A tryptophan on one of the target's helices is the most distinctive residue of this site, a large aromatic ring among lysines, arginines and glutamates. The target is a bacterial DUF968 domain-containing protein, possibly a single domain of it, and the binder is a three-helix miniprotein of 71 residues.

Target sequence: MTDRKGYRQWNSTLRRRTPLRANKRLRPVGDKKRERWERAYGSEERVTFVGRMECCVPGCENPSECAHLPGSGGMGMKGPYTETINLCPRHHRHDFDGSLHDLGSVERFDAKWKTDLRQVAKDLQRKWRERDE

Starting binder: DDDDDEEDLEELKRYLAEKIEYSFRNEGGNLRELWRDANEYFVRRFGPDLYEDFKYYFWYYYYYYRRRYQQ

Computed backbone of the complex, before any changes:
């Protein structure tokens, strides 16, 4: 319809830059990147939804980010958004001892933190699907 | 394309550094508010392909400024 469609006008794709590279336009690069992102994260709404949740580790009250289960993706690719969990950076990122990326496996993480991350992923998908109810 | 990504990444990093420093200087550095505000701004302003960078730099600047503005 118009450039002022509310659901799209604040997305950074509305302010795209195409300087200097006029002859590299066989297909929109943003479309491919968008599709990969949607497979990995679902939607902006889902990212916001997870960002409002607390970390799934018992006793942790930090806000969470979308974290993919180890091994859910192919070579260098992120796994699907259905294989994500709500973790804070302390428990997710390689910068921190005992995090999911530091330990490298669901089994080691679950043993350390007394979690069931595969069940957490299923629970997150259920909560996401039922968010309107 | 590549040039758009680099410019967007620089803008994102500048936004996060400025937003987070402002928060510690003027608003006490409340993590829940900072994360919520930054996350909502990110999804409105930037492409989804920068989400990993957003997560990384948010926490990088958060801990950087927390060290500088709190005992």
């Amino acid at each position: 319809m118009t450039d002022r469609k509310g659901y799209r006008q604040w997305n950074s794709t509305l302010r795209r830059r195409t300087p200097l590279r006029a002859n590299k336009r066989l297909r929109p690069v943003g479309d491919k990147k968008r599709e990969r992102w949607e497979r990995a994260y679902g939607s902006e709404e889902r990212v916001t939804f997870v960002g409002r949740m607390e970390c799934c580790v018992p006793g942790c009250e930090n806000p969470s980010e979308c974290a993919h289960l180890p091994g859910s993706g192919g070579m260098g690719m992120k796994g699907p958004y259905t294989e994500t969990i709500n973790l804070c950076p302390r428990h997710h990122r390689h910068d921190f001892d005992g995090s999911l990326h530091d330990l490298g496996s669901v089994e080691r993480f679950d043993a350390k933190w007394k979690t069931d991350l595969r069940q957490v992923a299923k629970d997150l998908q259920r909560k996401w699907r039922e968010r309107d109810e | 394309d590549d040039d758009d990504d680099e410019e967007d990444l620089e803008e994102l990093k500048r936004y996060l550094a400025e937003k987070i420093e402002y928060s510690f200087r003027n608003e006490g550095g409340n993590l829940r508010e900072l994360w919520r505000d930054a996350n909502e701004y990110f999804v409105r302003r930037f492409g989804p392909d920068l989400y990993e960078d957003f997560k990384y730099y948010f926490w990088y600047y958060y801990y950087y400024y927390r060290r500088r503005y709190q005992q």

All structures and outcomes here are computed, and no experiment supports them.

In the starting model, the binder's second helix lies against target Glu44, Arg52 and Pro63, the following loop meets target Trp37 and Lys33, and the third helix runs from target Tyr41 to Phe96. Each mutant is made from, and compared with, the best design so far, called the incumbent. Swaps are always in the binder.

The first mutant, with glutamate in place of Asp4 and tryptophan in place of Tyr56, is predicted to be neutral. Glu4 forms a salt bridge with target Arg27, where the aspartate had no steady partner. Trp56 rests on target His94, whereas the tyrosine only grazed target Arg93. The pose shifts, but the added contacts bring no net gain, and the starting design remains the incumbent.

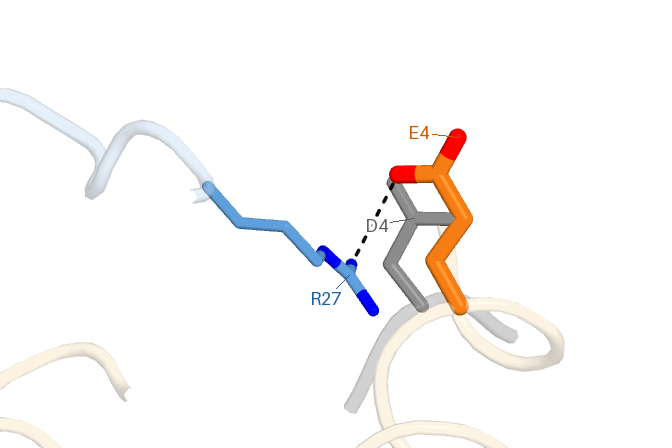
Glutamate in place of Asp4 near target Arg27, with the old side chain gray, the new one orange and target residues blue. These views use one predicted model apiece and draw its polar contacts as dashes; the discussion ignores those that don't recur across predictions.

Tyrosine in place of both Trp35 and Lys55 is predicted to be deleterious. The model cannot place this mutant reliably. Trp35 had covered target Pro63 and Glu65 and hydrogen-bonded to the backbone at Gly51 and Ser64, while Lys55 had lain along target Glu65 and bonded to the Cys66 backbone. Losing either the broad indole or the flexible, positive lysine could be responsible.

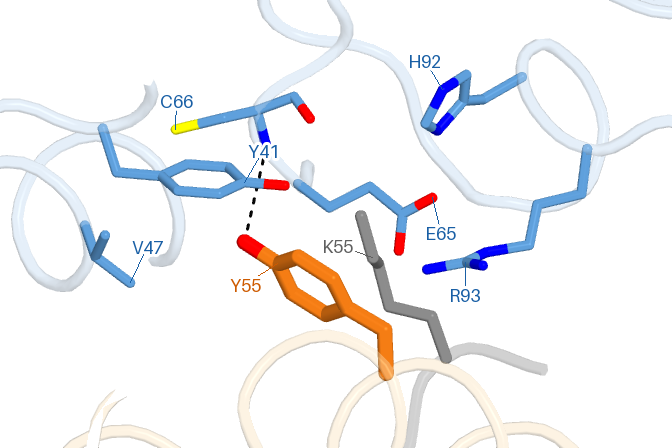
Tyrosine in place of Lys55, with target Tyr41, Glu65, Cys66 and Arg93.

With serine in place of Glu40 and isoleucine in place of Lys55, the predicted effect is deleterious. No dependable pose emerges. Serine cannot form the salt bridge Glu40 makes with target Arg52, and isoleucine has no amine to offer the target's Cys66 backbone. Lys55 is again implicated, though not isolated.

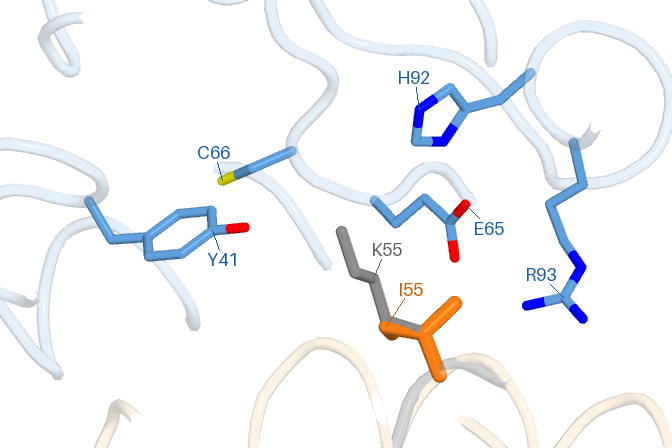
Isoleucine in place of Lys55, overlaid on the earlier pose beside target Glu65 and Cys66.

Aspartate in place of Pro48, together with tyrosine in place of Trp59, is predicted to be strongly deleterious. The binder's position becomes uncertain. Pro48 had sat against target Trp37, accepting a hydrogen bond through its backbone, and Trp59 had lain on target Pro89. Proline and aromatic rings pair well, so disturbing either pairing is plausibly costly.

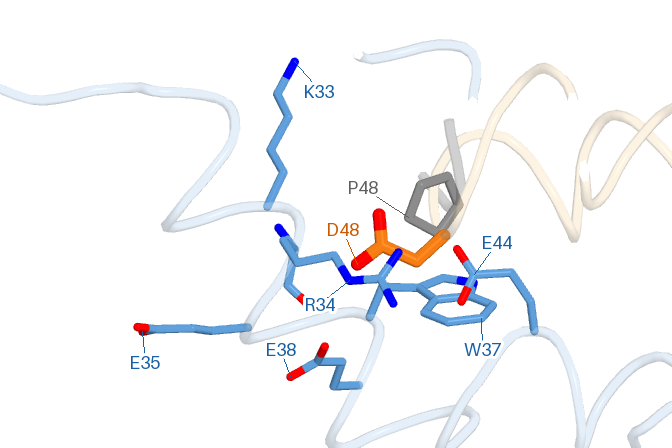
Aspartate in place of Pro48, overlaid on the earlier pose near target Arg34, Trp37 and Glu44.

Arginine in place of Glu7 and lysine in place of Tyr63 are jointly predicted to be beneficial. Position 7 has no steady target contact before or after. Position 63 trades aromatic packing on target Phe96 for a salt bridge with Asp95, and the pose shifts. The charge pair is the more visible explanation, although Arg7 may help by offsetting the binder's very acidic N-terminus. This mutant becomes the incumbent.

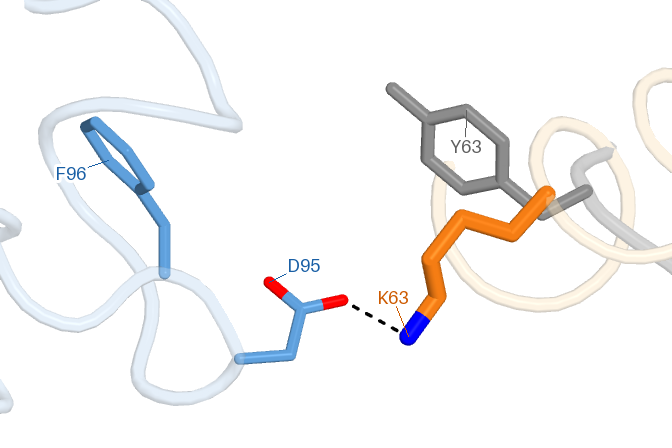
Lysine in place of Tyr63, with target Asp95 and Phe96.

The next mutant carries tryptophan in place of Asp49 and aspartate in place of Glu52, and is predicted to be beneficial. Trp49 gives up a salt bridge with target Lys33 but still lies against that residue, whose long aliphatic stem suits an indole. Asp52 keeps the hydrogen bond to target Tyr41 and the salt bridge with Lys78, and now packs against Tyr41 rather than Lys78. As the pose adjusts, binder Trp59 and Lys63 reach target Phe96, and binder Lys55 exchanges a like-charge approach to target Arg93 for a backbone hydrogen bond. The benefit cannot be divided between the swaps, and both are carried forward.

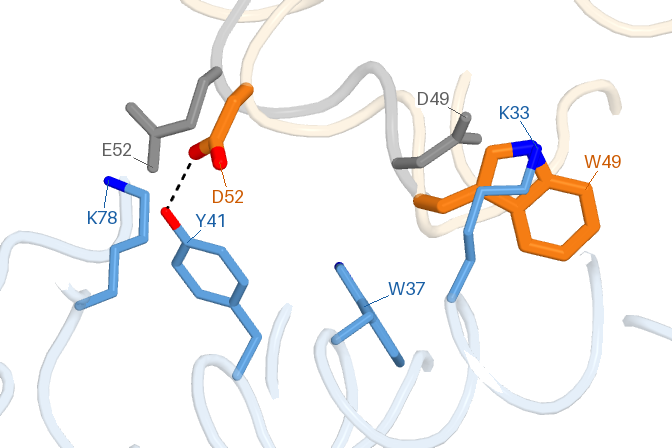
Tryptophan in place of Asp49 and aspartate in place of Glu52, with target Lys33, Trp37, Tyr41 and Lys78.

For leucine in place of both Asn39 and Gln70, the prediction is strongly beneficial. The contacts do not explain this. Leu39, like the asparagine, only brushes target Val47, Thr48 and Gly51, Leu70 has no steady partner, and the shifted pose even sheds some packing elsewhere. Leucine favors helices more than asparagine does and would suit the nonpolar Val47, so a steadier, better-seated helix is one possibility. Both leucines join the incumbent.

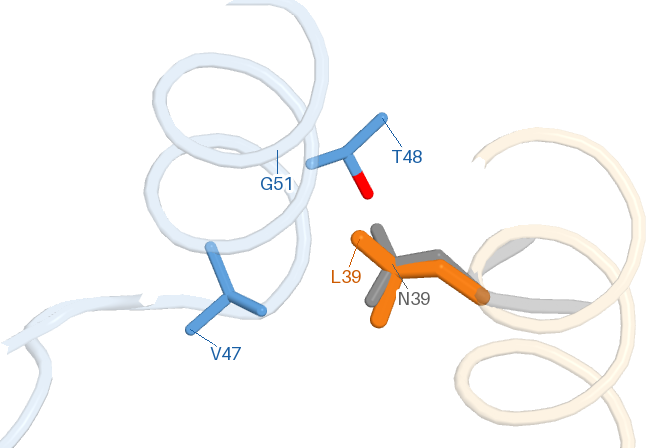
Leucine in place of Asn39, facing target Val47, Thr48 and Gly51.

Valine in place of Pro48 with isoleucine in place of Tyr51 is predicted to be strongly deleterious. Val48 keeps its contacts with target Trp37 and Glu44 but loses Arg34. Ile51 still touches target Tyr41, but loses Val47 and, having no hydroxyl, the hydrogen bond to the Cys66 backbone. Binder Asp52 also stops packing on target Tyr41. The tyrosine's removal looks the larger loss, though the pairing leaves that unproven.

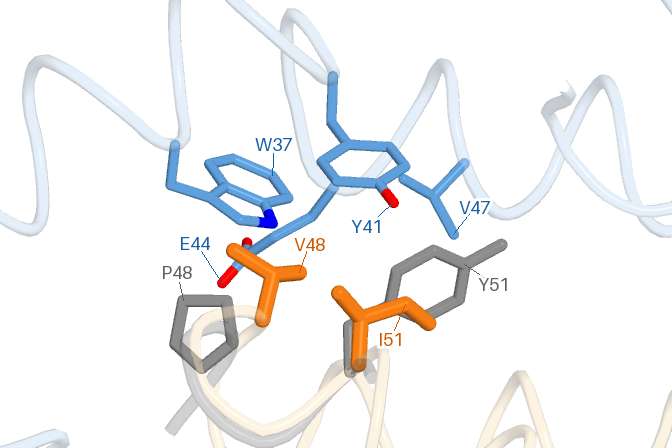
Valine in place of Pro48 and isoleucine in place of Tyr51, with target Trp37, Tyr41, Glu44 and Val47.

Threonine in place of Asp4 is predicted to be neutral. Neither residue holds a steady target contact, and this acidic charge appears dispensable. The incumbent stands.

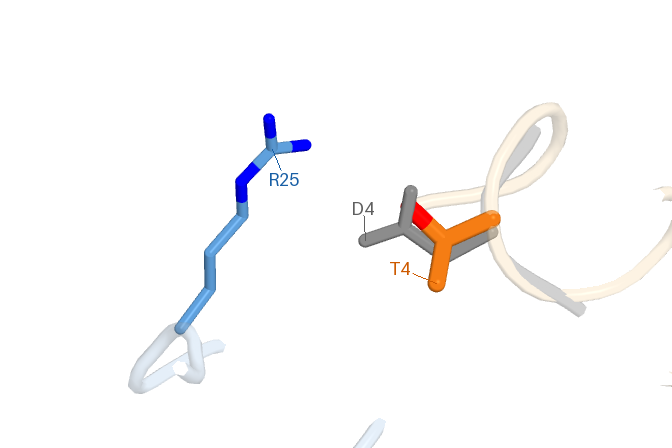
Threonine in place of Asp4, with target Arg25.

A mutant with lysine in place of Leu31 and aspartate in place of Leu39 is predicted to be strongly deleterious. It yields no trustworthy pose. Leu31 had rested on target Pro63, and Leu39 had faced target Val47. Both swaps bring charge to nonpolar surface, which probably cannot repay the cost of displacing water from a charged group.

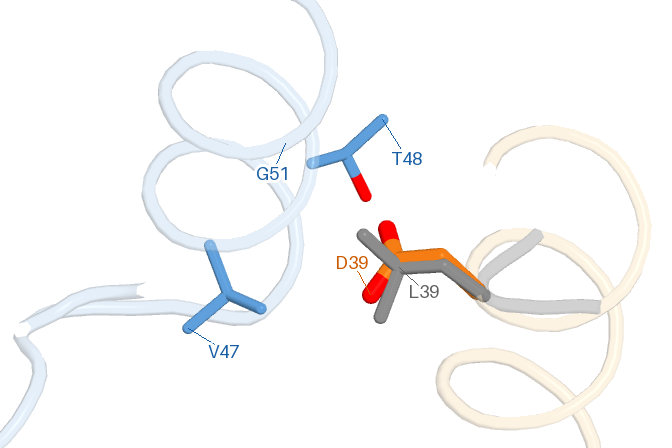
Aspartate in place of Leu39, overlaid on the earlier pose near target Val47, Thr48 and Gly51.

Aspartate in place of Glu40 is predicted to be beneficial. By this stage Glu40 has lost its original salt bridge with target Arg52, and Asp40 restores it in a shifted pose. The charge is unchanged, so the shorter side chain presumably positions its carboxylate better. As the only swap, it accounts for the gain, and the mutant becomes the incumbent.

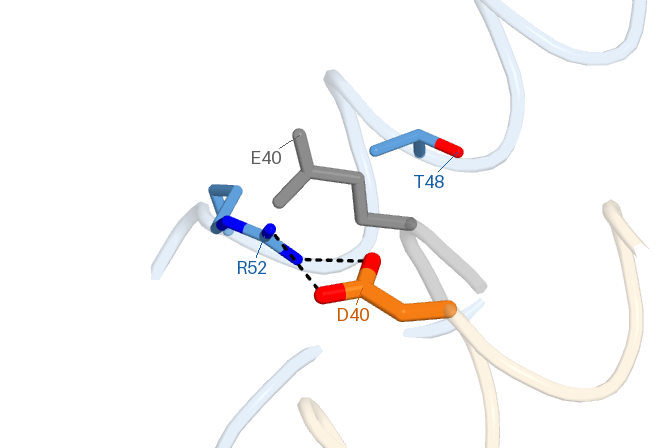
Aspartate in place of Glu40, with target Thr48 and Arg52.

The predicted effect of glutamine in place of Asp8 is neutral. This position on the first helix has no steady target contact with either side chain, and the swap is not kept.

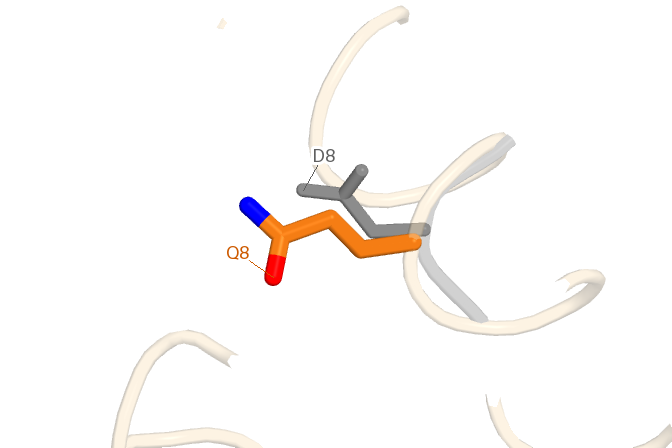
Glutamine in place of Asp8, with no target residue near enough to draw.

Tyrosine in place of Leu39 and leucine in place of Asp52 are together predicted to be strongly deleterious. The model finds no convincing placement. Leu39 now packs on target Val47 in the incumbent, and a tyrosine may be too bulky there. Leucine at 52 can neither hydrogen-bond to target Tyr41 nor pair with Lys78.

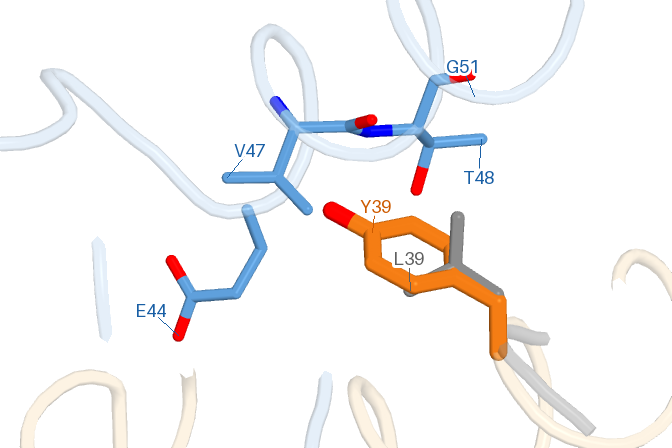
Tyrosine in place of Leu39, overlaid on the earlier pose near target Glu44, Val47, Thr48 and Gly51.

Lysine in place of Arg32, combined with tyrosine in place of Pro48, is predicted to be deleterious. Lys32 preserves the salt bridge with target Glu54 and the hydrogen bond to the Glu61 backbone, and adds some packing. Tyr48 gains a hydrogen bond to target Arg34 and still packs on Trp37 and Glu44, but its backbone no longer bonds to Trp37. That loss, or the loss of proline's stiffness in the loop, may outweigh the additions.

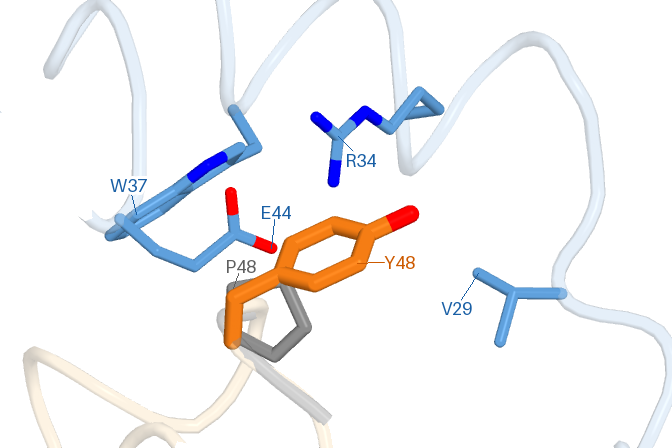
Tyrosine in place of Pro48, with target Arg34, Trp37 and Glu44.

Tyrosine in place of Phe46 is predicted to be neutral. Neither ring steadily touches the target, and the added hydroxyl finds no partner there. The incumbent keeps its phenylalanine.

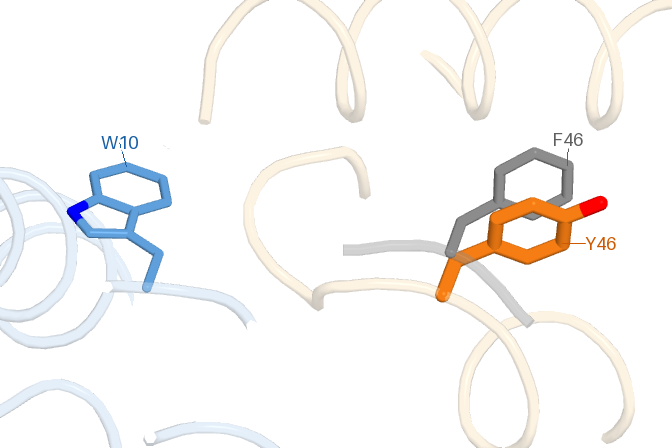
Tyrosine in place of Phe46, with target Trp10.

With tyrosine in place of Arg45 and valine in place of Asp52, the mutant is predicted to be deleterious. Position 45 loses only a glancing contact with target Arg8. Val52 forfeits the hydrogen bond to target Tyr41 and the salt bridge with Lys78, and binder Lys55 loses its own hydrogen bond to Tyr41. Disruption of this polar network is the likelier cause, consistent with the earlier mutant carrying leucine at 52.

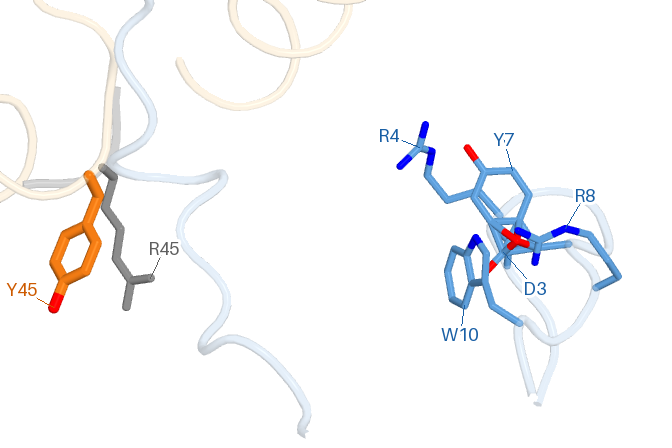
Tyrosine in place of Arg45, with target Tyr7, Arg8 and Trp10.

Isoleucine in place of both Arg14 and Phe46 is predicted to be deleterious. Neither original residue has a steady target partner, and the isoleucines merely skim target Lys5 and Lys24, respectively. The contacts offer no explanation, and the cost may lie within the binder's own fold.

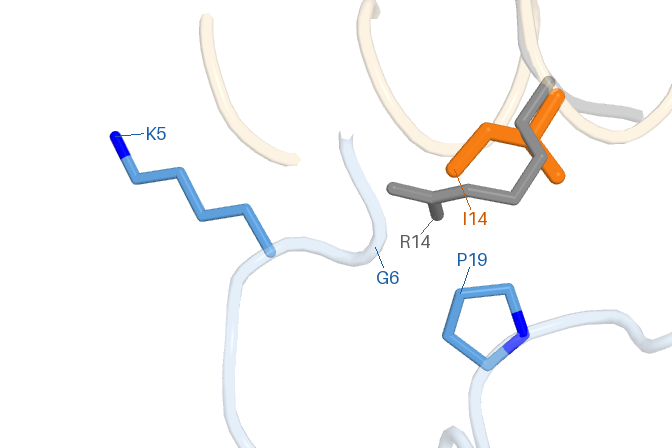
Isoleucine in place of Arg14, with target Lys5, Gly6 and Pro19.

The best design overall is the incumbent established by aspartate in place of Glu40. It differs from the start at Arg7, Leu39, Asp40, Trp49, Asp52, Lys63 and Leu70. Its interface is modelled with confidence and is predicted to be much better than the original.

Final binder: DDDDDERDLEELKRYLAEKIEYSFRNEGGNLRELWRDALDYFVRRFGPWLYDDFKYYFWYYYKYYRRRYLQ

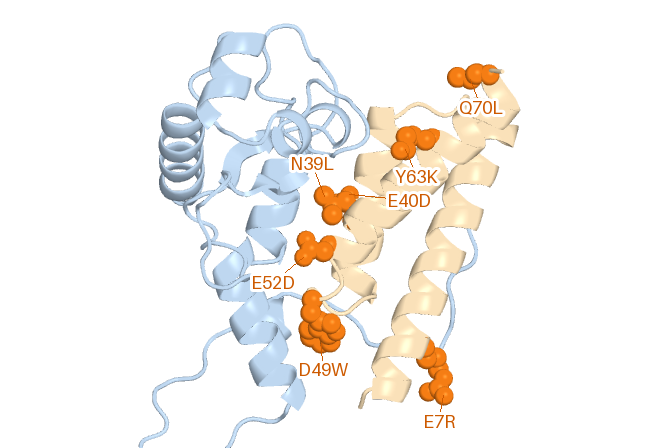
The final complex, with the target pale blue, the binder pale orange and side chains that differ from the start as orange spheres.

Against this target, the predictions favor nonpolar packing flanked by well-placed charges. On the binder's second helix, that means leucine at 31 and tryptophan at 35 over target Pro63, leucine at 39 against target Val47, a positive residue at 32 for target Glu54, and aspartate at 40 for target Arg52. In the loop, they favor proline at 48 against target Trp37 and accommodate tryptophan at 49 along Lys33. On the third helix, they favor Tyr51, Asp52 and Lys55 in a polar network with target Tyr41, Lys78 and the Cys66 backbone, followed by tryptophan at 59 on target Pro89 and lysine at 63 for target Asp95.

The predictions disfavor nonpolar residues at 52, charges at 31 and 39, and replacing Trp35, Pro48, Tyr51, Lys55 or Trp59, although each warning comes from paired swaps. Changes at positions 4 and 8 offer little, and extra contacts alone do not reliably improve the predicted interface.